# Reading a nanobody interface on a bacterial DUF4242 domain, one edit at a time

The feature to notice first on this site is a lysine. It stands on a loop beside a largely greasy surface, carrying a positive charge that any binder settling there has to accommodate. The target is a DUF4242 domain-containing protein from bacteria, and the binder is a nanobody, a single antibody domain that grips mainly through its CDR loops.

Target sequence: MHRYMVVRTFPAGALAGLDAAGKKAVNKCNSTHNVKWVYSYANADKTKTFCIYEGPNEQAIRDAAASNKIPVDDIIEIPVVLKPK

Starting nanobody sequence: EVQLVESGGGLVQPGGSLRLSCAASGRTSSVKAYAWFRQAPGQEREFVAGIRVIGGTTLYADSVRGRFTNSRDNSKNTLYLQMNSLRAEDTAVYYCAADPDRVFSFYFFPRDVDYWGQGTLVTVSS

Predicted starting complex, target first:
């Protein structure tokens, strides 16, 4: 399992359905690809996201995104953790 | 195949209210969610409100939360959008949307919508 950051751009309001039920559906879809959503950061209007995943390879991350019908601007493997302490 | 017909648009003053309707017909049993989108001149279509068929959960864009109420009458297969406290920024063509082949209820991309209504114009002007 490797760690990836995915950059995405969304239309305004596109993430309105990402409540508990929506997150459950996303996590179920990701699990069929052996992909785990860890967490995401987003800008204030949720039109730009930086999503952290664990998965077997980059193709699995792309396949999970395709199954969820969400955009991919970039996928970057991020195996190194830099901590302030 | 799903057919969607919007009605209820018109001219209203700022602070006023309108109620939009969307009559759904055809193979509606496969629809997972319905949504309202709007398009102002020179803009892309943007999500306004959605409703999941199973569970009846209503979802709103931040720009309309607290002012608009989305509902569905199962017996008439009709969707309603109650729009209160209208602002000039709400002026747009309002579209009803449905997606029967996917969980449309957690990512609202206009390009992924299978079925659109013809639209109904709402003008908010003094």
């Amino acid at each position: 399992m490797h760690r990836y950051m995915v950059v995405r751009t969304f239309p305004a309001g596109a993430l309105a359905g990402l409540d508990a039920a929506g997150k459950k559906a996303v996590n179920k879809c990701n699990s069929t690809h052996n992909v785990k959503w860890v967490y995401s950061y987003a800008n204030a209007d949720k039109t730009k996201t930086f999503c952290i995943y664990e998965g077997p390879n980059e193709q699995a991350i792309r396949d999970a995104a395709a199954s969820n019908k969400i955009p991919v601007d970039d996928i970057i493997e991020i195996p190194v953790v830099l901590k302030p302490k | 195949e799903v057919q969607l017909v919007e009605s209820g648009g018109g001219l209203v003053q700022p602070g006023g209210s309108l109620r939009l309707s969307c009559a759904a017909s055809g193979r509606t049993s496969s629809v997972k969610a319905y949504a309202w989108f709007r398009q102002a001149p020179g803009q892309e279509r943007e999500f306004v409100a959605g409703i999941r068929v199973i569970g009846g959960t209503t979802l709103y864009a931040d720009s309309v939360r607290g002012r608009f109420t989305n509902s569905r009458d199962n017996s008439k297969n009709t969707l309603y959008l109650q729009m209160n406290s209208l602002r000039a920024e709400d002026t747009a063509v309002y579209y009803c949307a449905a997606d029967p082949d996917r969980v449309f209820s957690f990512y609202f991309f206009p390009r992924d919508v299978d079925y659109w209504g013809q639209g109904t114009l709402v003008t908010v002007s003094s």

Numbering runs sequentially along each chain. The lysine is target K69. Around it lie a loop from F10 to D19, rich in alanine and glycine, the helix residues A21, G22, A25 and V26, and the neighbors N68, I70 and P71.

In the starting design, most contacts came from CDR3. Binder F106 packed on G22, A25 and V26; Y107 on F10, L15, V26 and I70; F108 on A16 and G17, with a backbone hydrogen bond to A14; and F109 on F10, P11, I70 and P71. Binder R102 sat against K69, positive beside positive. From CDR2, the R52 side chain paired with D19 and hydrogen-bonded to the backbone of G17, while L59 touched G17. Framework residue F47 covered G13 and A16.

Structures and binding outcomes alike came from a prediction model, not from experiments.

Each round changed the running best, and an edit was carried forward only if the result ranked higher.

## Round 1: F108->L

The edit F108->L, in the middle of CDR3, was predicted to weaken binding, so the starting design remained the running best. F108 had packed on target A16 and G17 while its backbone bonded to A14. The model gave no reliable placement for L108, so its new contacts are unknown. Leucine is smaller and lacks an aromatic ring, which may have left this shallow surface less well covered.

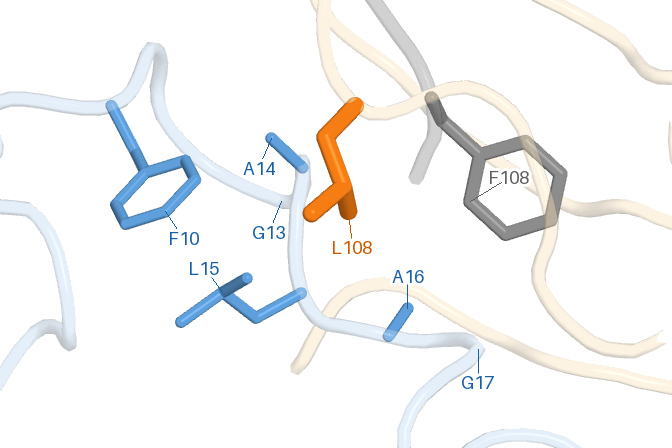
Close-up of F108->L laid onto the earlier design's pose, with the old side chain gray, the new one orange, and target residues F10, G13, A14, L15, A16 and G17 blue. Each close-up shows one of several predicted models, with close polar atoms joined by dashes; a bond that most other predictions lack is treated as absent in the text.

## Round 2: R102->K

Next came R102->K, near the start of CDR3, and it was predicted to be deleterious; the running best stood. R102 had packed on target K69 despite their matching charges. Lysine keeps the positive charge, so the edit offered no obvious relief from repulsion. Why it ranked below arginine is unclear, since K102 could not be placed with confidence.

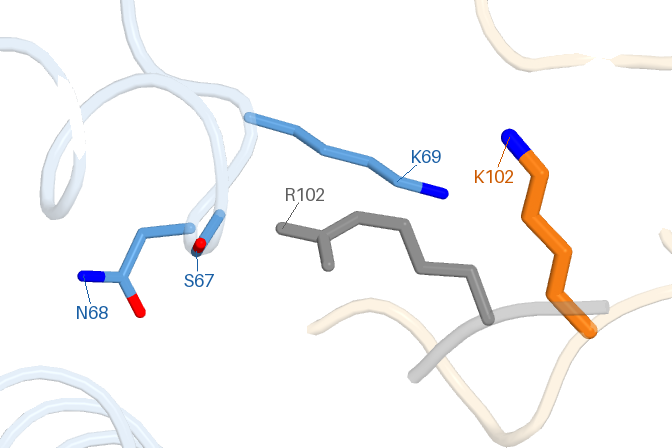
Close-up of R102->K beside target residues S67, N68 and K69.

## Round 3: F108->W + F109->L

This round paired F108->W with F109->L, neighbors in CDR3. Together they were predicted to destabilize the complex, and neither was kept. F108 had covered A16 and G17; F109 had packed on F10, P11, I70 and P71. One edit enlarged an aromatic side chain and the other replaced a ring with a smaller aliphatic group. Either change of size could have disturbed the fit, but the pair cannot be separated, and the variant's pose was uncertain.

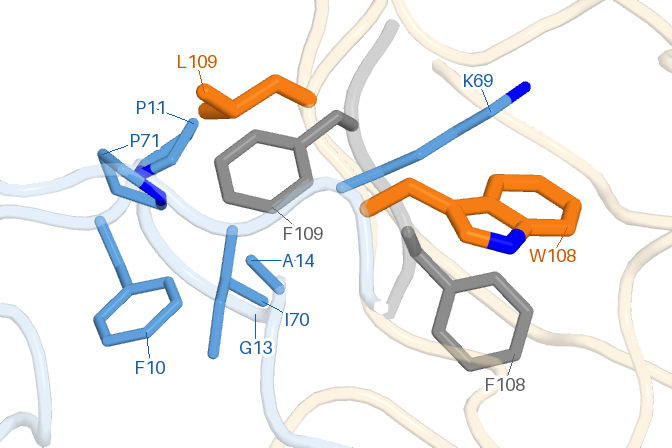
Close-up of F108->W and F109->L laid onto the earlier design's pose, with target residues F10, P11, G13, A14, K69, I70 and P71.

## Round 4: R102->Y

R102->Y returned to the CDR3 position beside K69 and scored below the running best, which did not change. Tyrosine removes the positive charge and brings an aromatic ring. Losing the like charge was evidently not enough to improve the prediction. With no dependable pose for Y102, the contacts do not say what replaced the arginine's packing on K69.

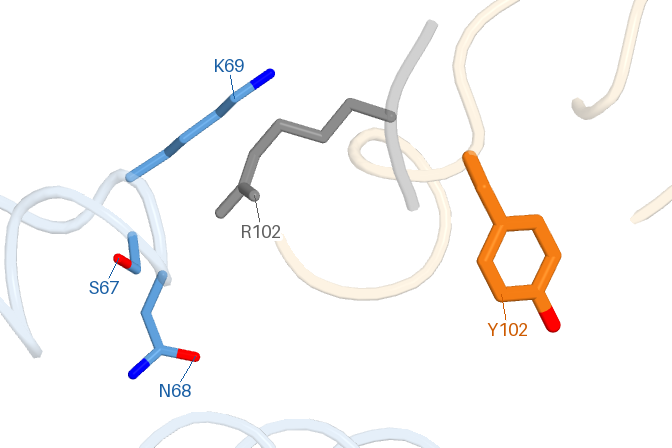
Close-up of R102->Y beside target residues S67, N68 and K69.

## Round 5: F106->D

The edit F106->D, in CDR3, was predicted to diminish binding and was set aside. F106 had rested on target G22, A25 and V26, a small nonpolar patch on a helix. Aspartate is short and charged, so it probably could not replace that greasy contact. The model did not settle on a clear position for it.

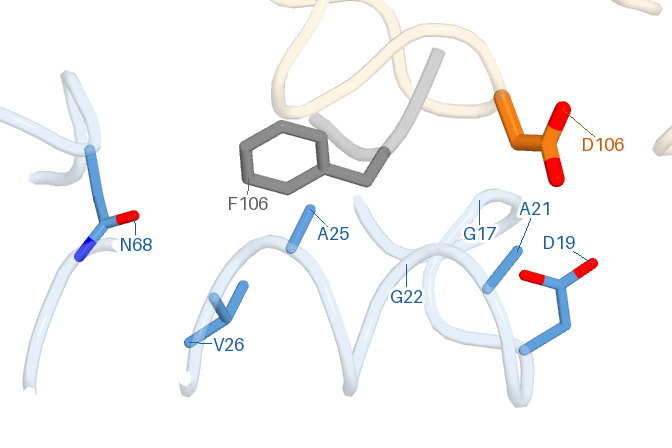
Close-up of F106->D laid onto the earlier design's pose, with target residues G17, D19, A21, G22, A25, V26 and N68.

## Round 6: Y107->D + P110->L

Two CDR3 edits, Y107->D and P110->L, were made together and were predicted to weaken binding. The running best was retained. Y107 had packed on F10, L15, V26 and I70, whereas P110 had only a marginal contact with P11. Putting a small negative side chain among those nonpolar residues is a plausible cost, but P110->L may also have contributed. Neither new residue had a trustworthy placement.

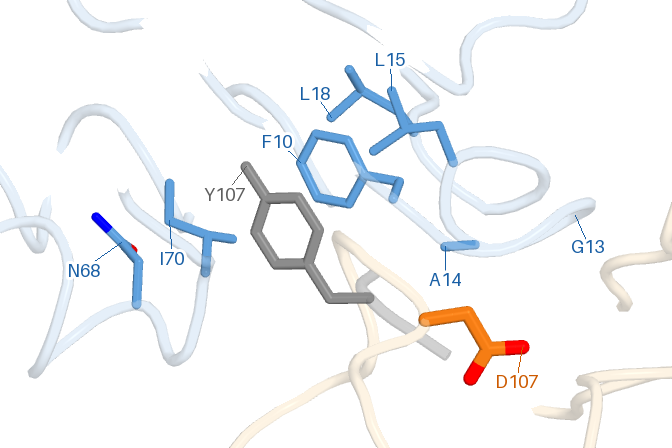
Close-up of Y107->D beside target residues F10, G13, A14, L15, L18, N68 and I70.

## Round 7: R52->H

Attention moved to CDR2 with R52->H, which was predicted to be deleterious, leaving the running best as it was. The R52 side chain had formed a salt bridge with target D19 and a hydrogen bond to the backbone of G17. Histidine is shorter and often uncharged near neutral pH, so it may have served D19 less well. Its contacts could not be read from the uncertain pose.

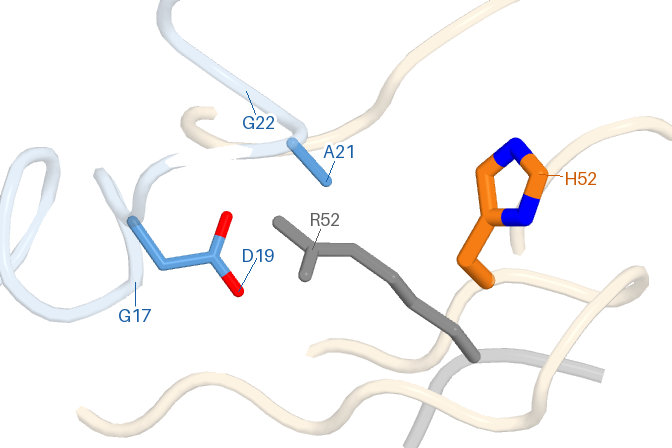
Close-up of R52->H beside target residues G17, D19, A21 and G22.

## Round 8: R102->D + F109->P

Here R102->D was combined with F109->P, both in CDR3. The double variant scored below the running best and was not carried forward. Aspartate reversed the charge facing K69, while proline removed the aromatic ring that had packed on F10, P11, I70 and P71. Losing that ring could have outweighed any benefit from the new charge, but this is only a possibility: the edits were never separated, and the pose was unclear.

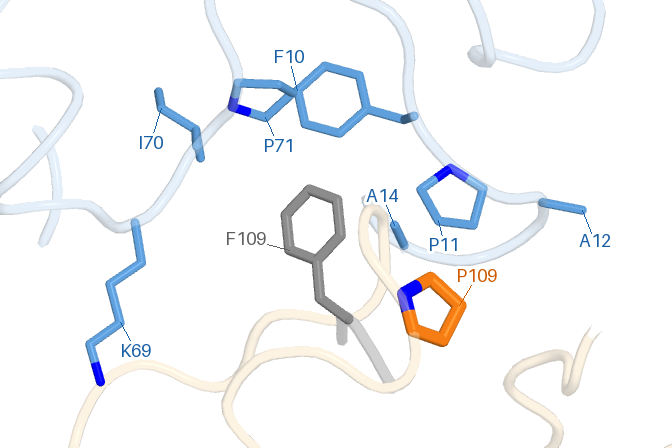
Close-up of F109->P laid onto the earlier design's pose, with target residues F10, P11, A12, A14, K69, I70 and P71.

## Round 9: R102->A

R102->A cut the CDR3 side chain back to a single methyl group. It was predicted to weaken binding, and the running best held. The edit removed the positive charge near K69, but also nearly all of the side chain that had packed there. That lost bulk may have mattered, though A102 had no firmly predicted contacts to test the idea.

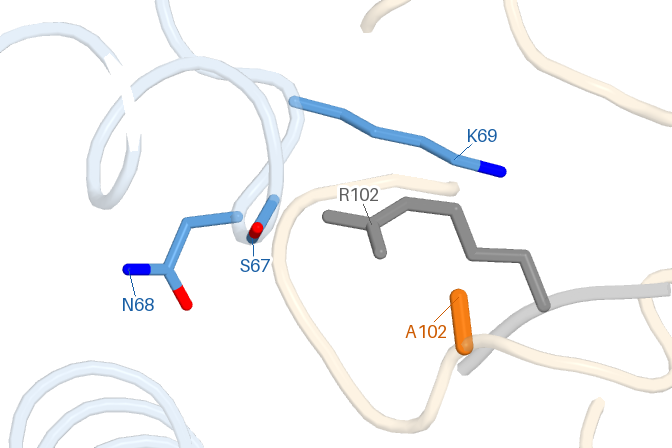
Close-up of R102->A beside target residues S67, N68 and K69.

## Round 10: R102->E

At the same CDR3 position, R102->E was predicted to strengthen binding and became the new running best. The arginine's packing on K69 disappeared, and E102 made only a glancing contact with A25. Nearby, binder V103 now packed on K69. A negative charge is better suited to a lysine's neighborhood than a positive one, which may have helped even though no direct salt bridge between E102 and K69 appeared.

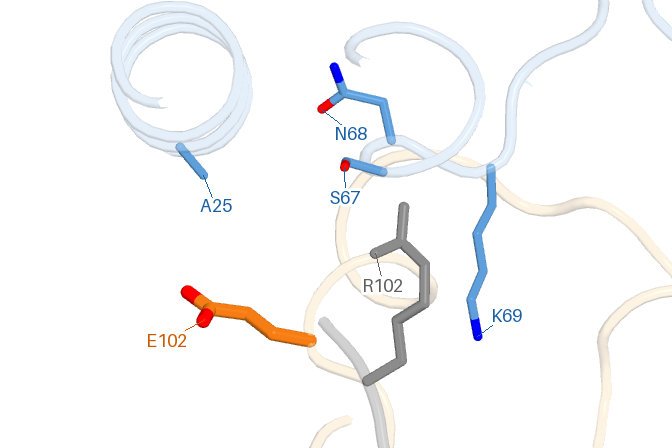
Close-up of R102->E beside target residues A25, S67, N68 and K69.

## Round 11: F106->Y + F108->I

With E102 in place, F106->Y and F108->I were tried together in CDR3. The pair was predicted to be strongly deleterious and was dropped. F106 had packed on G22, A25 and V26, and F108 on A16 and G17. Tyrosine keeps an aromatic ring and adds a hydroxyl, while isoleucine gives the ring up. The second change looks like the larger chemical departure, but this round alone could not assign the loss, and neither residue was placed confidently.

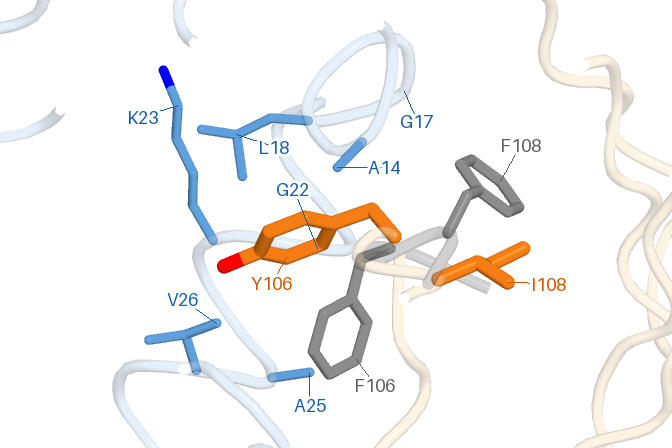
Close-up of F106->Y and F108->I beside target residues A14, G17, L18, G22, K23, A25 and V26.

## Round 12: R52->N

The CDR2 edit R52->N was predicted to destabilize the complex by a wide margin, so E102 remained the only carried edit. Before it, R52 had paired with D19 and bonded to the G17 backbone. Asparagine is shorter and neutral, so it cannot form the same charge pair. That probably contributed to the loss, although the variant's own pose was not clear.

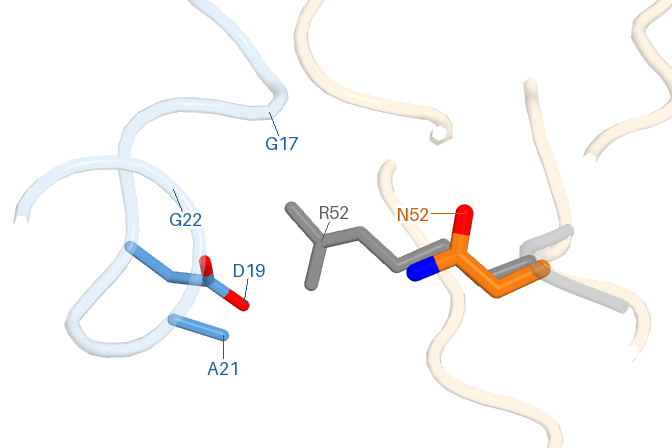
Close-up of R52->N laid onto the earlier design's pose, with target residues G17, D19, A21 and G22.

## Round 13: D112->N

D112->N, toward the end of CDR3, was predicted to be beneficial and joined R102->E in the running best. D112 had made only slight contact with K69. N112 packed on that lysine, and its side chain hydrogen-bonded to the lysine's backbone. Binder P110 also gained packing on P11. Asparagine is neutral but still polar, which appears to suit a hydrogen bond here better than relying on charge.

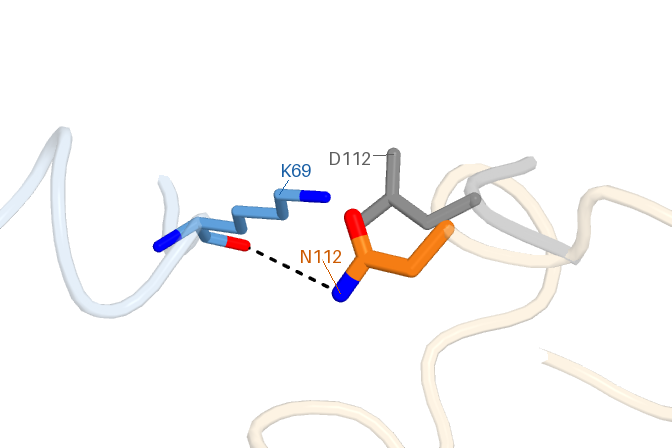
Close-up of D112->N beside target residue K69.

## Round 14: F108->I

F108->I was now tested alone in CDR3, and it was predicted to diminish binding greatly. It was not kept. The backbone hydrogen bond to A14 survived, but the packing on A16 and G17 gave way to packing on A14. F109 gained F10, while F106 lost V26 and P110 lost P11. The smaller, nonaromatic side chain probably covered the loop less well. This result also shows that F108->I was enough to cause a large predicted loss by itself.

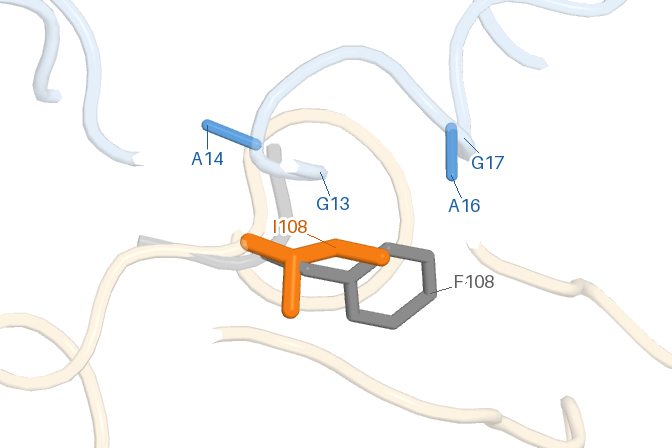
Close-up of F108->I beside target residues G13, A14, A16 and G17.

## Round 15: R52->K

In CDR2, R52->K was predicted to weaken binding severely, and the running best was unchanged. Yet K52 kept both the salt bridge with D19 and the side-chain hydrogen bond to the G17 backbone. F106 even gained a backbone hydrogen bond with L18, while Y107 lost its packing on N68. These contacts do not account for so large a drop; a preference for arginine's larger side chain is possible but unproven.

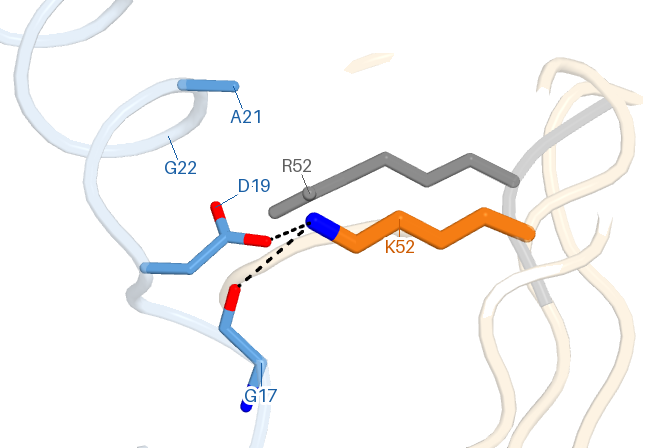
Close-up of R52->K beside target residues G17, D19, A21 and G22.

## Round 16: F109->S

The CDR3 edit F109->S scored below the running best and was rejected. In that design, F109 packed on P11 and P71. S109 kept only faint contact with P11 and A14, and Y107 lost its packing on N68. Serine is small and polar, so it likely gave these prolines too little nonpolar surface.

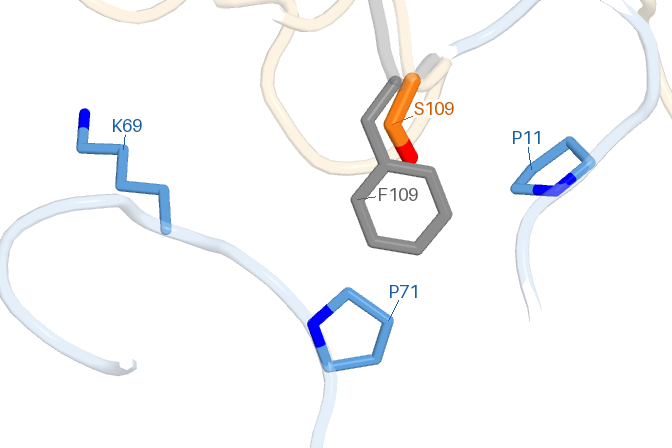
Close-up of F109->S beside target residues P11, K69 and P71.

## Round 17: F106->Y + F109->I

F106->Y and F109->I, both in CDR3, were introduced together. The pair was predicted to boost binding by a large margin, and both edits were carried forward with E102 and N112. Y106 kept the packing on G22, A25 and V26. I109 gave up P71, kept P11, and added F10 and I70. F47 also gained a backbone hydrogen bond with A12. Isoleucine's compact nonpolar shape may suit its new neighbors, but the gain belongs to the pair, not to either edit alone.

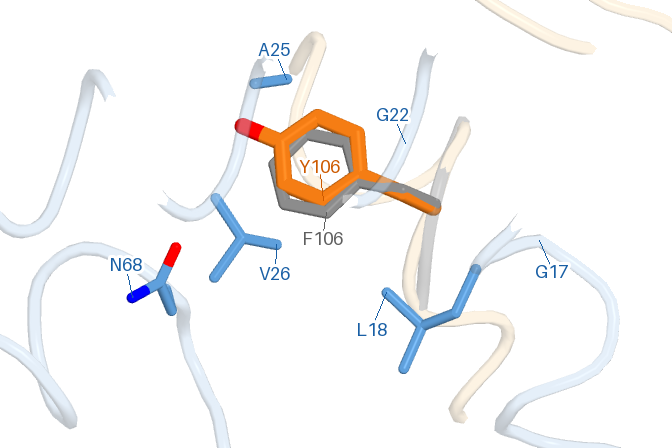
Close-up of F106->Y beside target residues G17, L18, G22, A25, V26 and N68.

## Round 18: Y107->E

Y107->E, at the heart of CDR3, was predicted to be highly deleterious, and the running best stood. Y107 had packed on F10, L15, L18, V26, N68 and I70, a mostly nonpolar group. Glutamate brings a negative charge and no ring, a poor match for those surroundings. Its actual position was left unresolved.

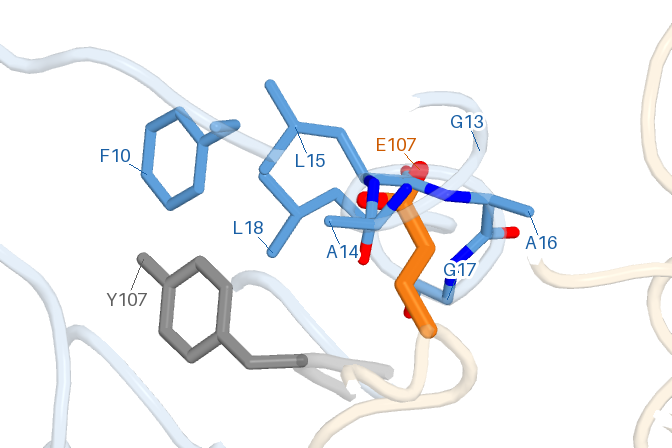
Close-up of Y107->E laid onto the earlier design's pose, with target residues F10, G13, A14, L15, A16, G17 and L18.

## Round 19: L59->V + Y107->K

L59->V in CDR2 was joined to Y107->K in CDR3, and the combination was predicted to destabilize the complex strongly. Neither edit was kept. V59 held G17 and gained A16, but K107 retained only I70 from the tyrosine's broad set of contacts. Y106 exchanged V26 for A21, V103 lost N68, and F47 lost its backbone bond to A12. Replacing the ring with a charged, flexible chain is the likelier cause, though the edits were not tested apart.

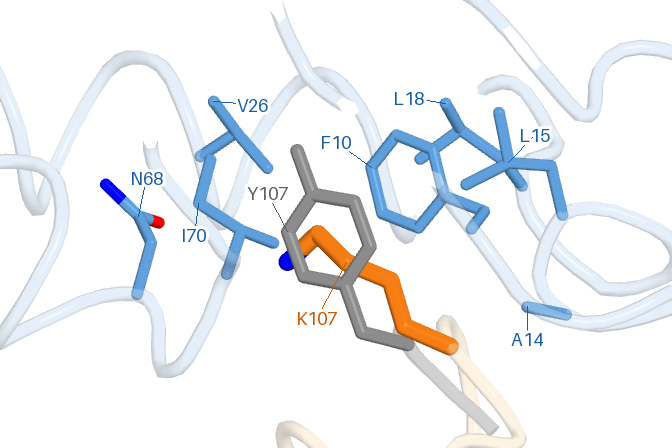
Close-up of Y107->K beside target residues F10, A14, L15, L18, V26, N68 and I70.

## The overall best design

The design from Round 17 finished as the overall best, predicted to bind far better than the start. It carries R102->E, D112->N, F106->Y and F109->I.

Final nanobody sequence: EVQLVESGGGLVQPGGSLRLSCAASGRTSSVKAYAWFRQAPGQEREFVAGIRVIGGTTLYADSVRGRFTNSRDNSKNTLYLQMNSLRAEDTAVYYCAADPDEVFSYYFIPRNVDYWGQGTLVTVSS

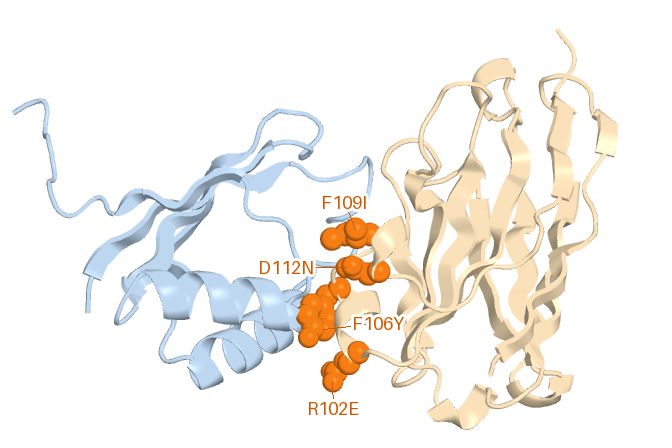
The whole final complex, with the target pale blue, the binder pale orange, and the side chains that differ from the start shown as orange spheres.

## What this target wants from a binder

The predictions favor an aromatic core in CDR3. Position 107 should stay tyrosine: it reaches F10, L15, L18, V26, N68 and I70, and every variant with a charged residue there ranked lower, although two of the three included a second edit. Position 108 favors phenylalanine over A16 and G17. Leucine and isoleucine each lost alone; tryptophan lost only in a pair, so its own effect is uncertain.

Position 106 needs nonpolar contact with G22, A25 and V26. Aspartate was unfavorable, while tyrosine worked within the best pair. Position 109 also wants a nonpolar side chain near F10, P11 and I70. Isoleucine succeeded in that same pair, serine failed alone, and leucine and proline remain unsettled because each was tested with another edit.

In CDR2, keep R52 facing D19 and G17. Histidine, asparagine and lysine all ranked lower, and lysine did so despite preserving the listed polar contacts. A matching contact list is therefore no guarantee of an equal prediction.

Around K69, avoid assuming that removing positive charge is sufficient. At position 102, glutamate was favored, but alanine and tyrosine were not; aspartate was never tested alone. N112 adds a side-chain hydrogen bond to the K69 backbone, and the final model also shows binder D101 in a salt bridge with K69. The favored recipe is a snug, largely nonpolar CDR3, an arginine for D19, and negative or neutral polar groups near the lysine.